# Tuning an antibody Fv against a PRD domain-containing protein

The target was a PRD domain-containing protein from Loigolactobacillus rennini, possibly just one domain of it. The site combined helical surfaces with a loop, mixing nonpolar and charged side chains.

Target sequence: MTNDDIMASPDIKKMIADAKYPSRTKQVFNFTLIEMKKKQLRPTHTQLLVLANHLSEMVTRSNEHQQLTAVDPKLFDQVSRSAMEIAEKVTNKIGDLAESEKYVLSIHFEAAKQKA

Starting Fv: VH: QVQLVQSGAEVKKPGSSVKVSCKASGGNFNYFAYSWVRQAPGQGLEWMGWIAPEFVTINYAQKFQGRVIITADESSNTAYMELNSLKSEDTAVYYCAKSYVLYDSDYNNPKATGFDIWGQGTMVTVSS VL: DIVLTQTPLSLPVSLGDQASISCRSSQSLLNSKGNNYLHWYLQKPGQSPKLLIYKASNRASGVPDRFSGSGSGTDFTLKISRVEAEDLGVYFCSQSLYSDNITFGAGTKLELK

Predicted structure:
Amino acid sequence: MTNDDIMASPDIKKMIADAKYPSRTKQVFNFTLIEMKKKQLRPTHTQLLVLANHLSEMVTRSNEHQQLTAVDPKLFDQVSRSAMEIAEKVTNKIGDLAESEKYVLSIHFEAAKQKA
Amino acid sequence: QVQLVQSGAEVKKPGSSVKVSCKASGGNFNYFAYSWVRQAPGQGLEWMGWIAPEFVTINYAQKFQGRVIITADESSNTAYMELNSLKSEDTAVYYCAKSYVLYDSDYNNPKATGFDIWGQGTMVTVSS
Amino acid sequence: DIVLTQTPLSLPVSLGDQASISCRSSQSLLNSKGNNYLHWYLQKPGQSPKLLIYKASNRASGVPDRFSGSGSGTDFTLKISRVEAEDLGVYFCSQSLYSDNITFGAGTKLELK
């Protein structure tokens, strides 16, 4: 399944269209798919829908200058290096986000490693 | 800061059901796991199950499988626990507790661990 | 089911004493990357439990440094270097190795002599 196939999915298109900031959410989601593919992640369709919604909320927090509550980084020590690297890149791509965002986001990529 | 506020005490008859609510405030409700833990009078703690709304994931303790229903409503930031076919031994304080959703590559499931915020508890008394 | 055995069940102390509580697991709680899924809680009378230590040795936010956790695999210890009045209550260990099997020890009551 290519990234173009994913972006063409009716469910994904609807999720992005329903986002508060659809254009930016689409750009971030596409960037995220590219980074996931570089790390050979193979998310399920459900995982992609969940991720798209999460990314739309991150974009909203960035645009509206909202801060996600702080987390304890040590709770995330079991997250793989590859999952955390994707989360860091995506969080930085969005910008204007609390440090906690990469930790919460990283779980989506760690979950996607198990189902290829 | 996340806070969890539970519904009030309930008195129930054997054979009935109870549904306890747990309203979260001060954080992003859907990003966490919400566990239900009960404590019978003078007893220890007993985990019943958890829900992770964002990941569409629910896990029940085997003891409660088939009797407990855990749900979440993102629009009201509220988790629910319903316990059916109540018996006198179900008399307990019922707590909701929040944790982060964790994933460990050694295990093929998400985890709810480190219950860092707890509700105030809901006393459920089952008596005839 | 993973069984956690706490010792002692009651621990009388004087304020200022060092206290040590043991938790033994019926199977290893250690993953392949060195994480131990063992946690410690304090429940004061009439209150909800409060997280003290997660993953064997990490203090939760706001927990004083007089609390420390140690151990690995099956044997774990919680230490309080100098007991204060606010530390009195029941201490529970808990494990979260599997998503559908979270269990607690029976508790250790820390109380004044």

All structures and binding effects described here were computed, and none were measured. Numbering is sequential along each chain, with binder residues marked heavy or light. Each candidate was made from the best design so far, called the template.

## Heavy A112V and light Y37W

Heavy A112, in CDR-H3, had no persistent target contact, while light Y37, in CDR-L1, grazed target Q78. The candidate outperformed the starting design in silico and became the template.

Light W37 rested against target Q78, while heavy V112 stayed off the interface. Light K55 traded its hydrogen bond to target Q78 for a salt bridge with target D77. The broader indole may have helped, but neither change was tested alone.

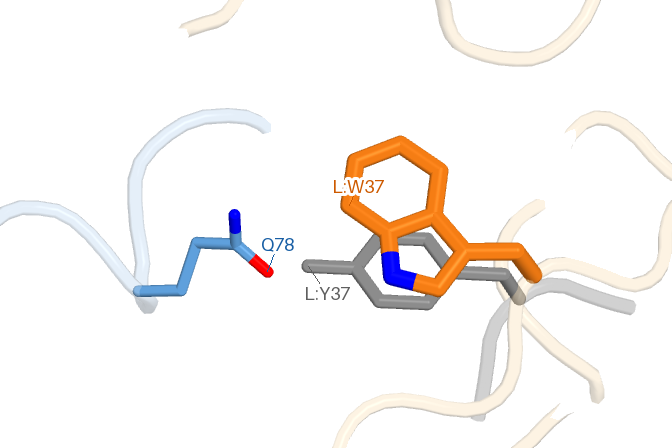
Light Y37W beside target Q78, with the old side chain gray, the new one orange and the target blue. These views use one predicted model apiece and draw its polar contacts as dashes; the text follows the consensus of the predictions, so the two can differ.

## Heavy V56L/G114A

Neither heavy V56, in CDR-H2, nor heavy G114, in CDR-H3, consistently reached the target. Predicted binding was stronger, and both changes were carried forward.

Heavy L56 now met target V50, and heavy L102 settled against target I107, although heavy A114 made no lasting contact. Leucine's longer reach or a loop stiffened by alanine could have been responsible.

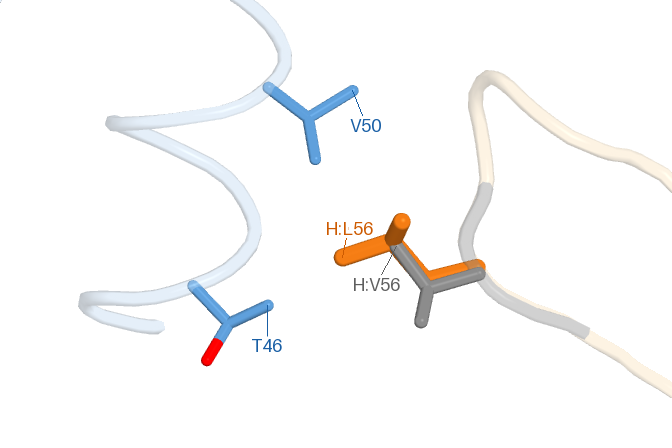
Heavy V56L with target T46 and V50.

## Heavy Y31S/Y103V

Heavy Y31, in CDR-H1, nestled among target H54, E57, R61, L68 and V104, hydrogen-bonding to the glutamate and arginine. Heavy Y103, in CDR-H3, lay across target I107, E110, A111 and Q114. This pair scored far below the template and was dropped.

Heavy S31 only skimmed its neighbours, without those hydrogen bonds, and heavy V103 kept just target E110 and A111. The space left at heavy position 31 was a likely cost, though both side chains had shrunk.

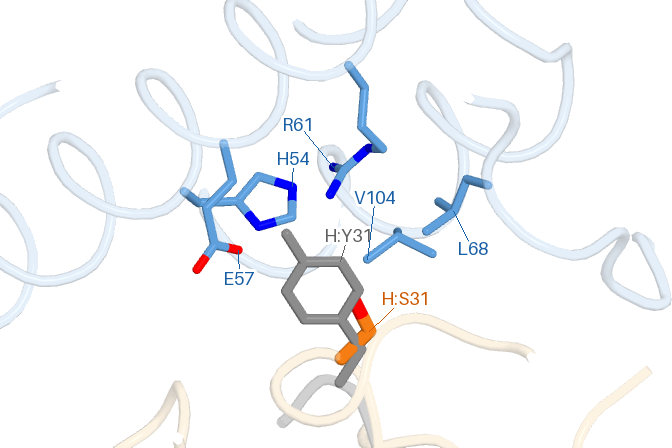
Heavy Y31S with target H54, E57, R61, L68 and V104.

## Heavy Y31H/S105T

Histidine replaced the heavy Y31 that bridged target E57 and R61, and threonine replaced heavy S105, a CDR-H3 residue brushing target Q114. Predicted binding was much weaker, so the template stood.

Heavy H31 hydrogen-bonded to target H54 and touched V104 but lost target E57, R61 and L68. Heavy T105 behaved like the serine. The shorter, more polar ring apparently covered too little of this patch.

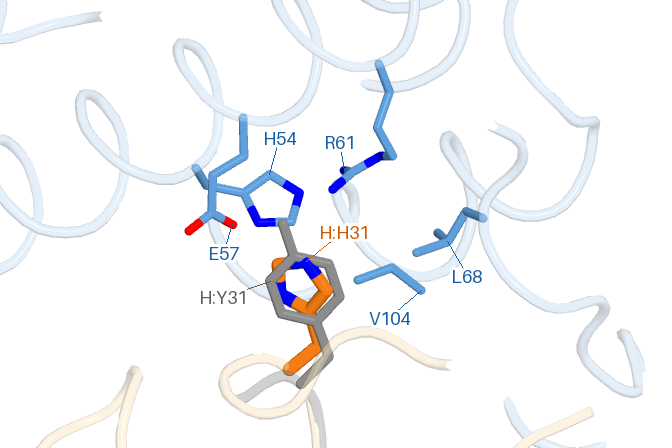
Heavy Y31H among target H54, E57, R61, L68 and V104.

## Heavy Y31A/N108S

This candidate removed the heavy Y31 ring from the patch around target L68 and shortened heavy N108, in CDR-H3, which had glanced off target Q114. It underperformed in silico and was set aside.

Heavy A31 scarcely reached target L68 and V104, and heavy S108 had no stable contact. A new hydrogen bond from heavy N30 to target E57 may have partly offset the missing tyrosine.

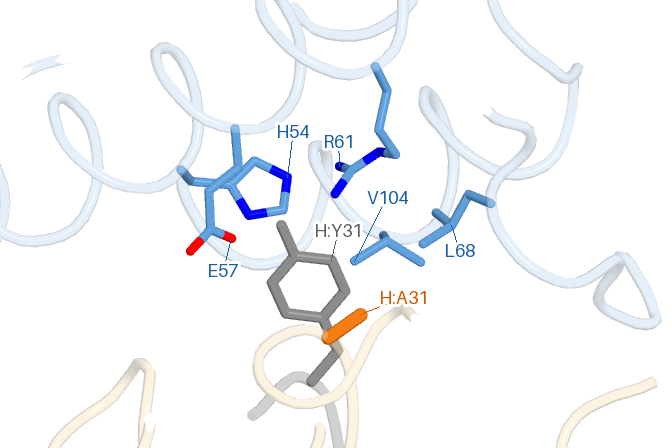
Heavy Y31A with target H54, E57, R61, L68 and V104.

## Light Y54H

Light Y54, a framework residue, hydrogen-bonded to target D72 and leaned on target K74 and L75. Histidine left predicted binding about the same and was not adopted.

Light H54 preserved the packing without the hydrogen bond, suggesting that this bond contributed little.

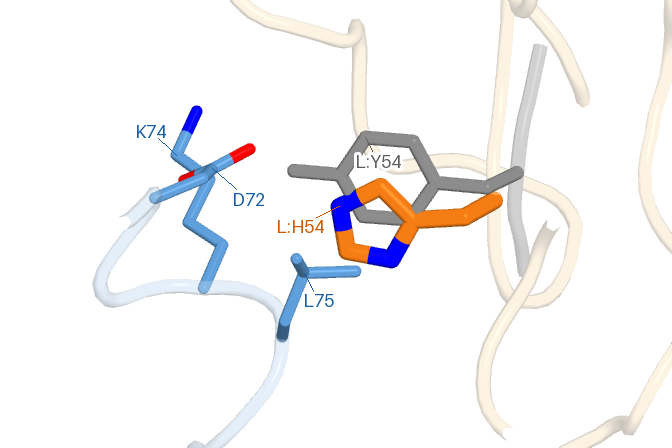
Light Y54H with target D72, K74 and L75.

## Heavy V101T/S105V

In CDR-H3, heavy V101 and S105 made marginal contact with target I107 and Q114, respectively. The candidate scored level with the template, which was retained.

Heavy T101 remained peripheral. Heavy V105 gained contact with target E110, but heavy Y103 lost target I107 and Q114, so gains and losses may have cancelled.

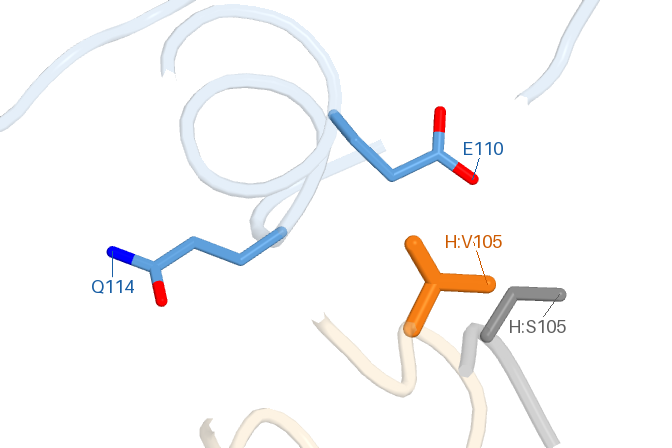
Heavy S105V with target E110 and Q114.

## Heavy Y100L

Heavy Y100, in CDR-H3, sat against the nonpolar cluster of target V71, L75 and F76. Leucine made a far poorer predicted binder and was discarded.

Heavy L100 held target L75 and F76 but lost V71, and light K55 lost its hydrogen bond to the target K74 backbone. Hydrophobic character alone seemed insufficient, perhaps because nothing took over the contact with target V71.

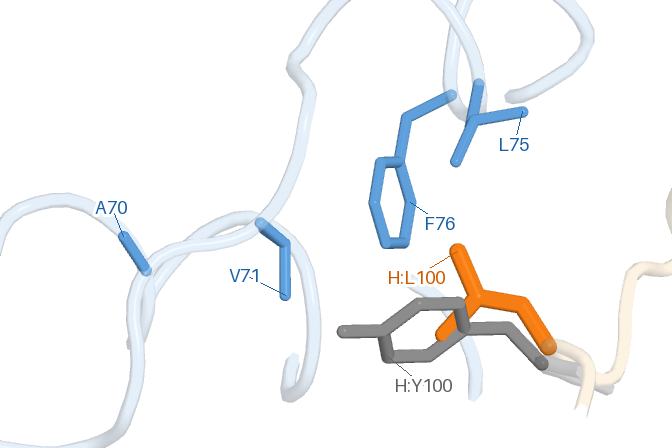
Heavy Y100L with target A70, V71, L75 and F76.

## Heavy P110Y

Heavy P110, in CDR-H3, had no regular partner on the target. Tyrosine was predicted to boost binding and joined the template.

Heavy Y110 covered target I107 and A111, while heavy L102 and Y103 relinquished target I107 and heavy F55 gained target V50. This change stood alone, so the gain belonged to it. The ring probably suited the nonpolar helical surface, though removing proline may also have let the loop adjust.

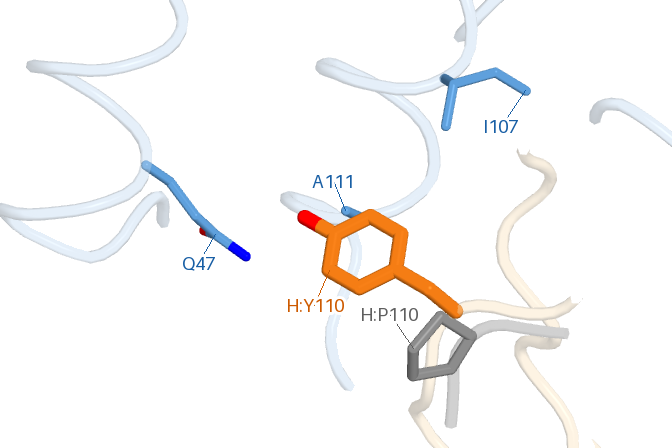
Heavy P110Y with target Q47, I107 and A111.

## Heavy L56Y/Y103V

By now heavy L56 only grazed target T46 and V50, and heavy Y103 rested on target E110 and A111. Predicted binding hardly moved, and neither change was kept.

Heavy Y56 pressed against target V50 and heavy V103 retained the tyrosine's partners, while heavy Y110 lost target I107. A ring at heavy position 103 appeared dispensable in this setting.

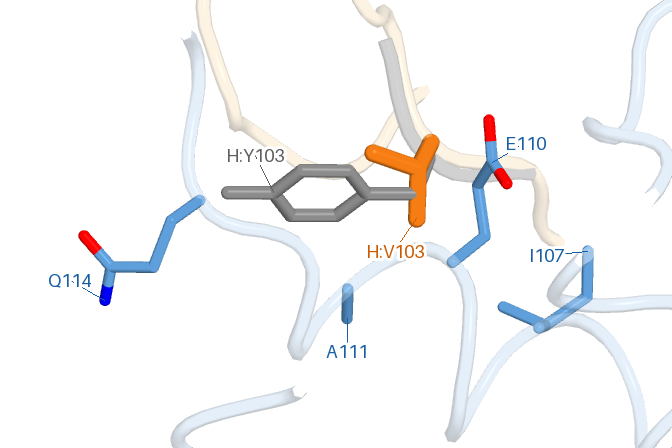
Heavy Y103V with target I107, E110, A111 and Q114.

## Light N35H

Light N35, in CDR-L1, lay at the fringe of target D77 and Q78. The candidate performed like the template in silico and did not replace it.

Light H35 fitted more closely against both residues. Extra contact with this polar loop may have barely repaid the cost of displacing water.

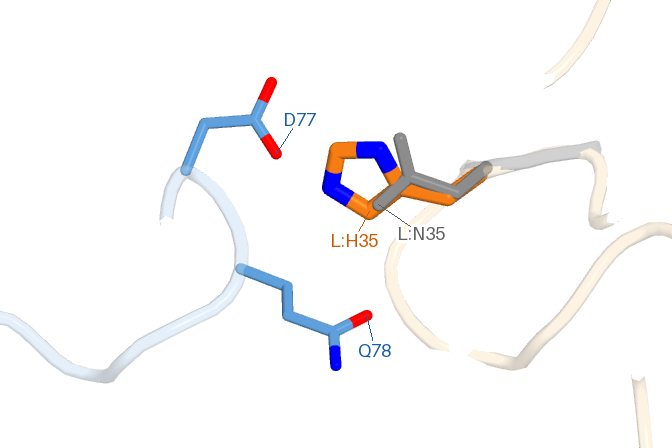
Light N35H with target D77 and Q78.

## Heavy Y31N and light Y54N

Both tyrosines had made hydrogen bonds, heavy Y31 to target E57 and R61 and light Y54 to target D72. Their replacement was predicted to diminish binding and went no further.

Heavy N31 bonded to target H54 and touched V104, while light N54 only brushed target D72 and L75. Both positions lost packing and their original hydrogen bonds, so either could have contributed.

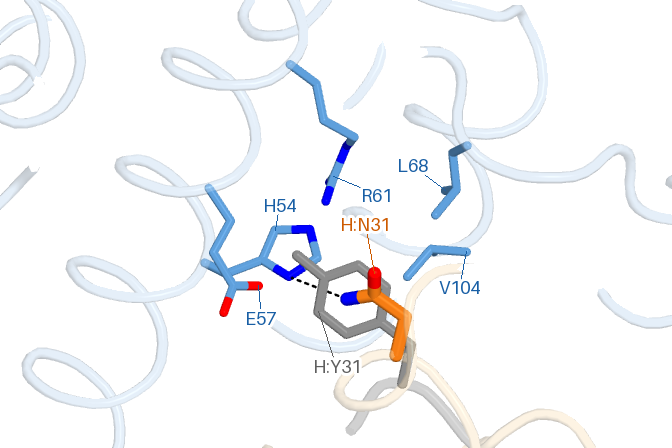
Heavy Y31N with target H54, E57, R61, L68 and V104.

## Heavy Y100A and light N58Y

Heavy Y100 covered target V71, L75 and F76, whereas light N58, in CDR-L2, just reached target K74. The pair scored about even with the template and was not carried forward.

Heavy A100 made only faint contact, but light Y58 lay against target K74 and heavy F32 picked up target V71. These contacts might explain why this candidate fared better than heavy Y100L, though alanine was never tested alone.

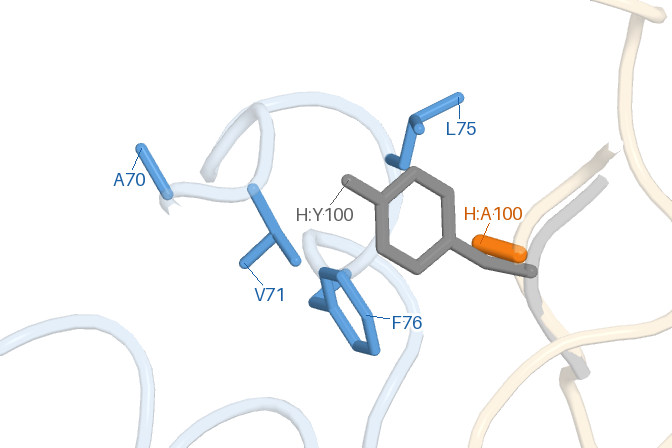
Heavy Y100A with target A70, V71, L75 and F76.

## Heavy Y31I/Y103F

Heavy Y31 spanned its mixed polar and nonpolar patch, and heavy Y103 touched target E110 and A111. The result was a comparable predicted binder, leaving the template in place.

Heavy I31 kept target L68 and V104, heavy F103 kept the tyrosine's partners, and new hydrogen bonds joined heavy N28 to target T69 and heavy Y100 to the target A70 backbone. Together these may have compensated for losing target E57 and R61.

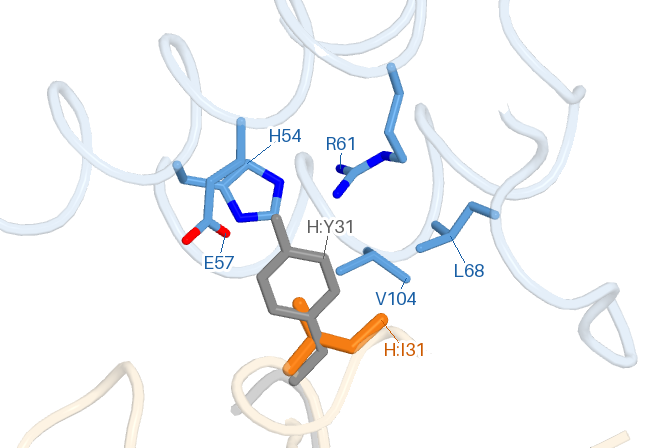
Heavy Y31I among target H54, E57, R61, L68 and V104.

## Heavy G27N/Y31F

In CDR-H1, heavy G27 skirted target T69, and the heavy Y31 side chain bonded to target E57 and R61. The candidate scored below the template and was dropped.

Heavy F31 retained target H54, L68 and V104 but lost the hydrogen bonds. Heavy N27 made only glancing contacts, and heavy N28 lost target L68. Either the missing hydroxyl or a loop disturbed by replacing glycine could have been the cause.

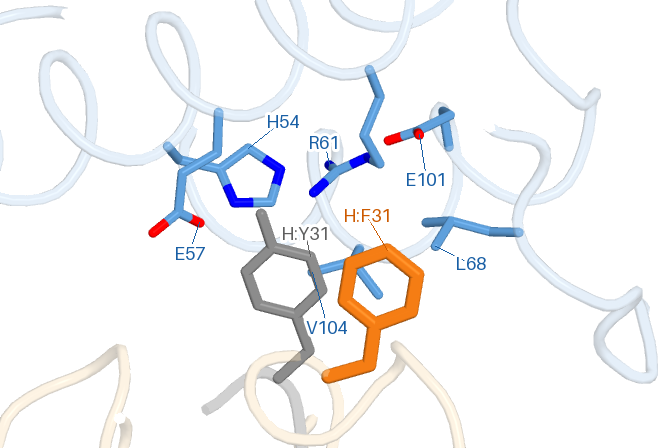
Heavy Y31F with target H54, E57, R61, L68, E101 and V104.

## Heavy V56L/P110Y/A112V/G114A and light Y37W

The best design carried these changes. It was a far better predicted binder than the starting Fv, and its interface was modelled with confidence.

Final Fv: VH: QVQLVQSGAEVKKPGSSVKVSCKASGGNFNYFAYSWVRQAPGQGLEWMGWIAPEFLTINYAQKFQGRVIITADESSNTAYMELNSLKSEDTAVYYCAKSYVLYDSDYNNYKVTAFDIWGQGTMVTVSS VL: DIVLTQTPLSLPVSLGDQASISCRSSQSLLNSKGNNWLHWYLQKPGQSPKLLIYKASNRASGVPDRFSGSGSGTDFTLKISRVEAEDLGVYFCSQSLYSDNITFGAGTKLELK

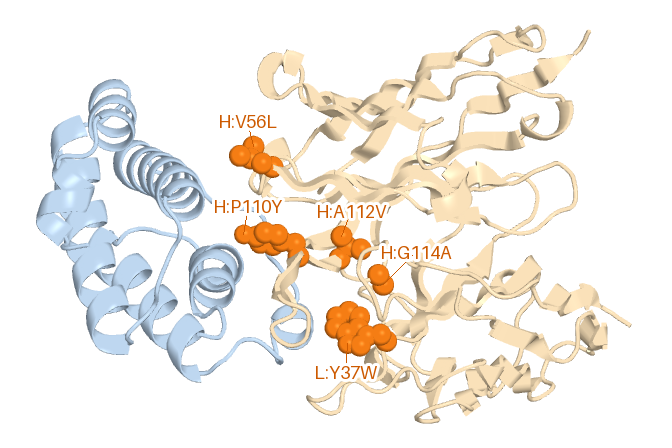
The final complex, with the target pale blue, the binder pale orange and the changed side chains as orange spheres.

The predictions favored aromatic side chains over the target's nonpolar patches: heavy Y100 on target V71, L75 and F76, heavy Y110 on target I107 and A111, and the untested heavy F55 on target V50, I107 and H108. At heavy position 31 they favored tyrosine, which combined packing against target L68 and V104 with hydrogen bonds to target E57 and R61. Only isoleucine, alongside heavy Y103F, kept pace.

Light Y54 and K55 engaged the stretch from target D72 to D77, although histidine served as well at light position 54. Heavy position 103 accepted valine or phenylalanine in some pairings. Heavy L56, V112 and A114 and light W37 were favored only in pairs, and extra contact at the polar rim did not reliably help. Above all, the predictions argued against small or short polar residues at heavy position 31, and against removing the heavy Y100 ring without compensating contacts.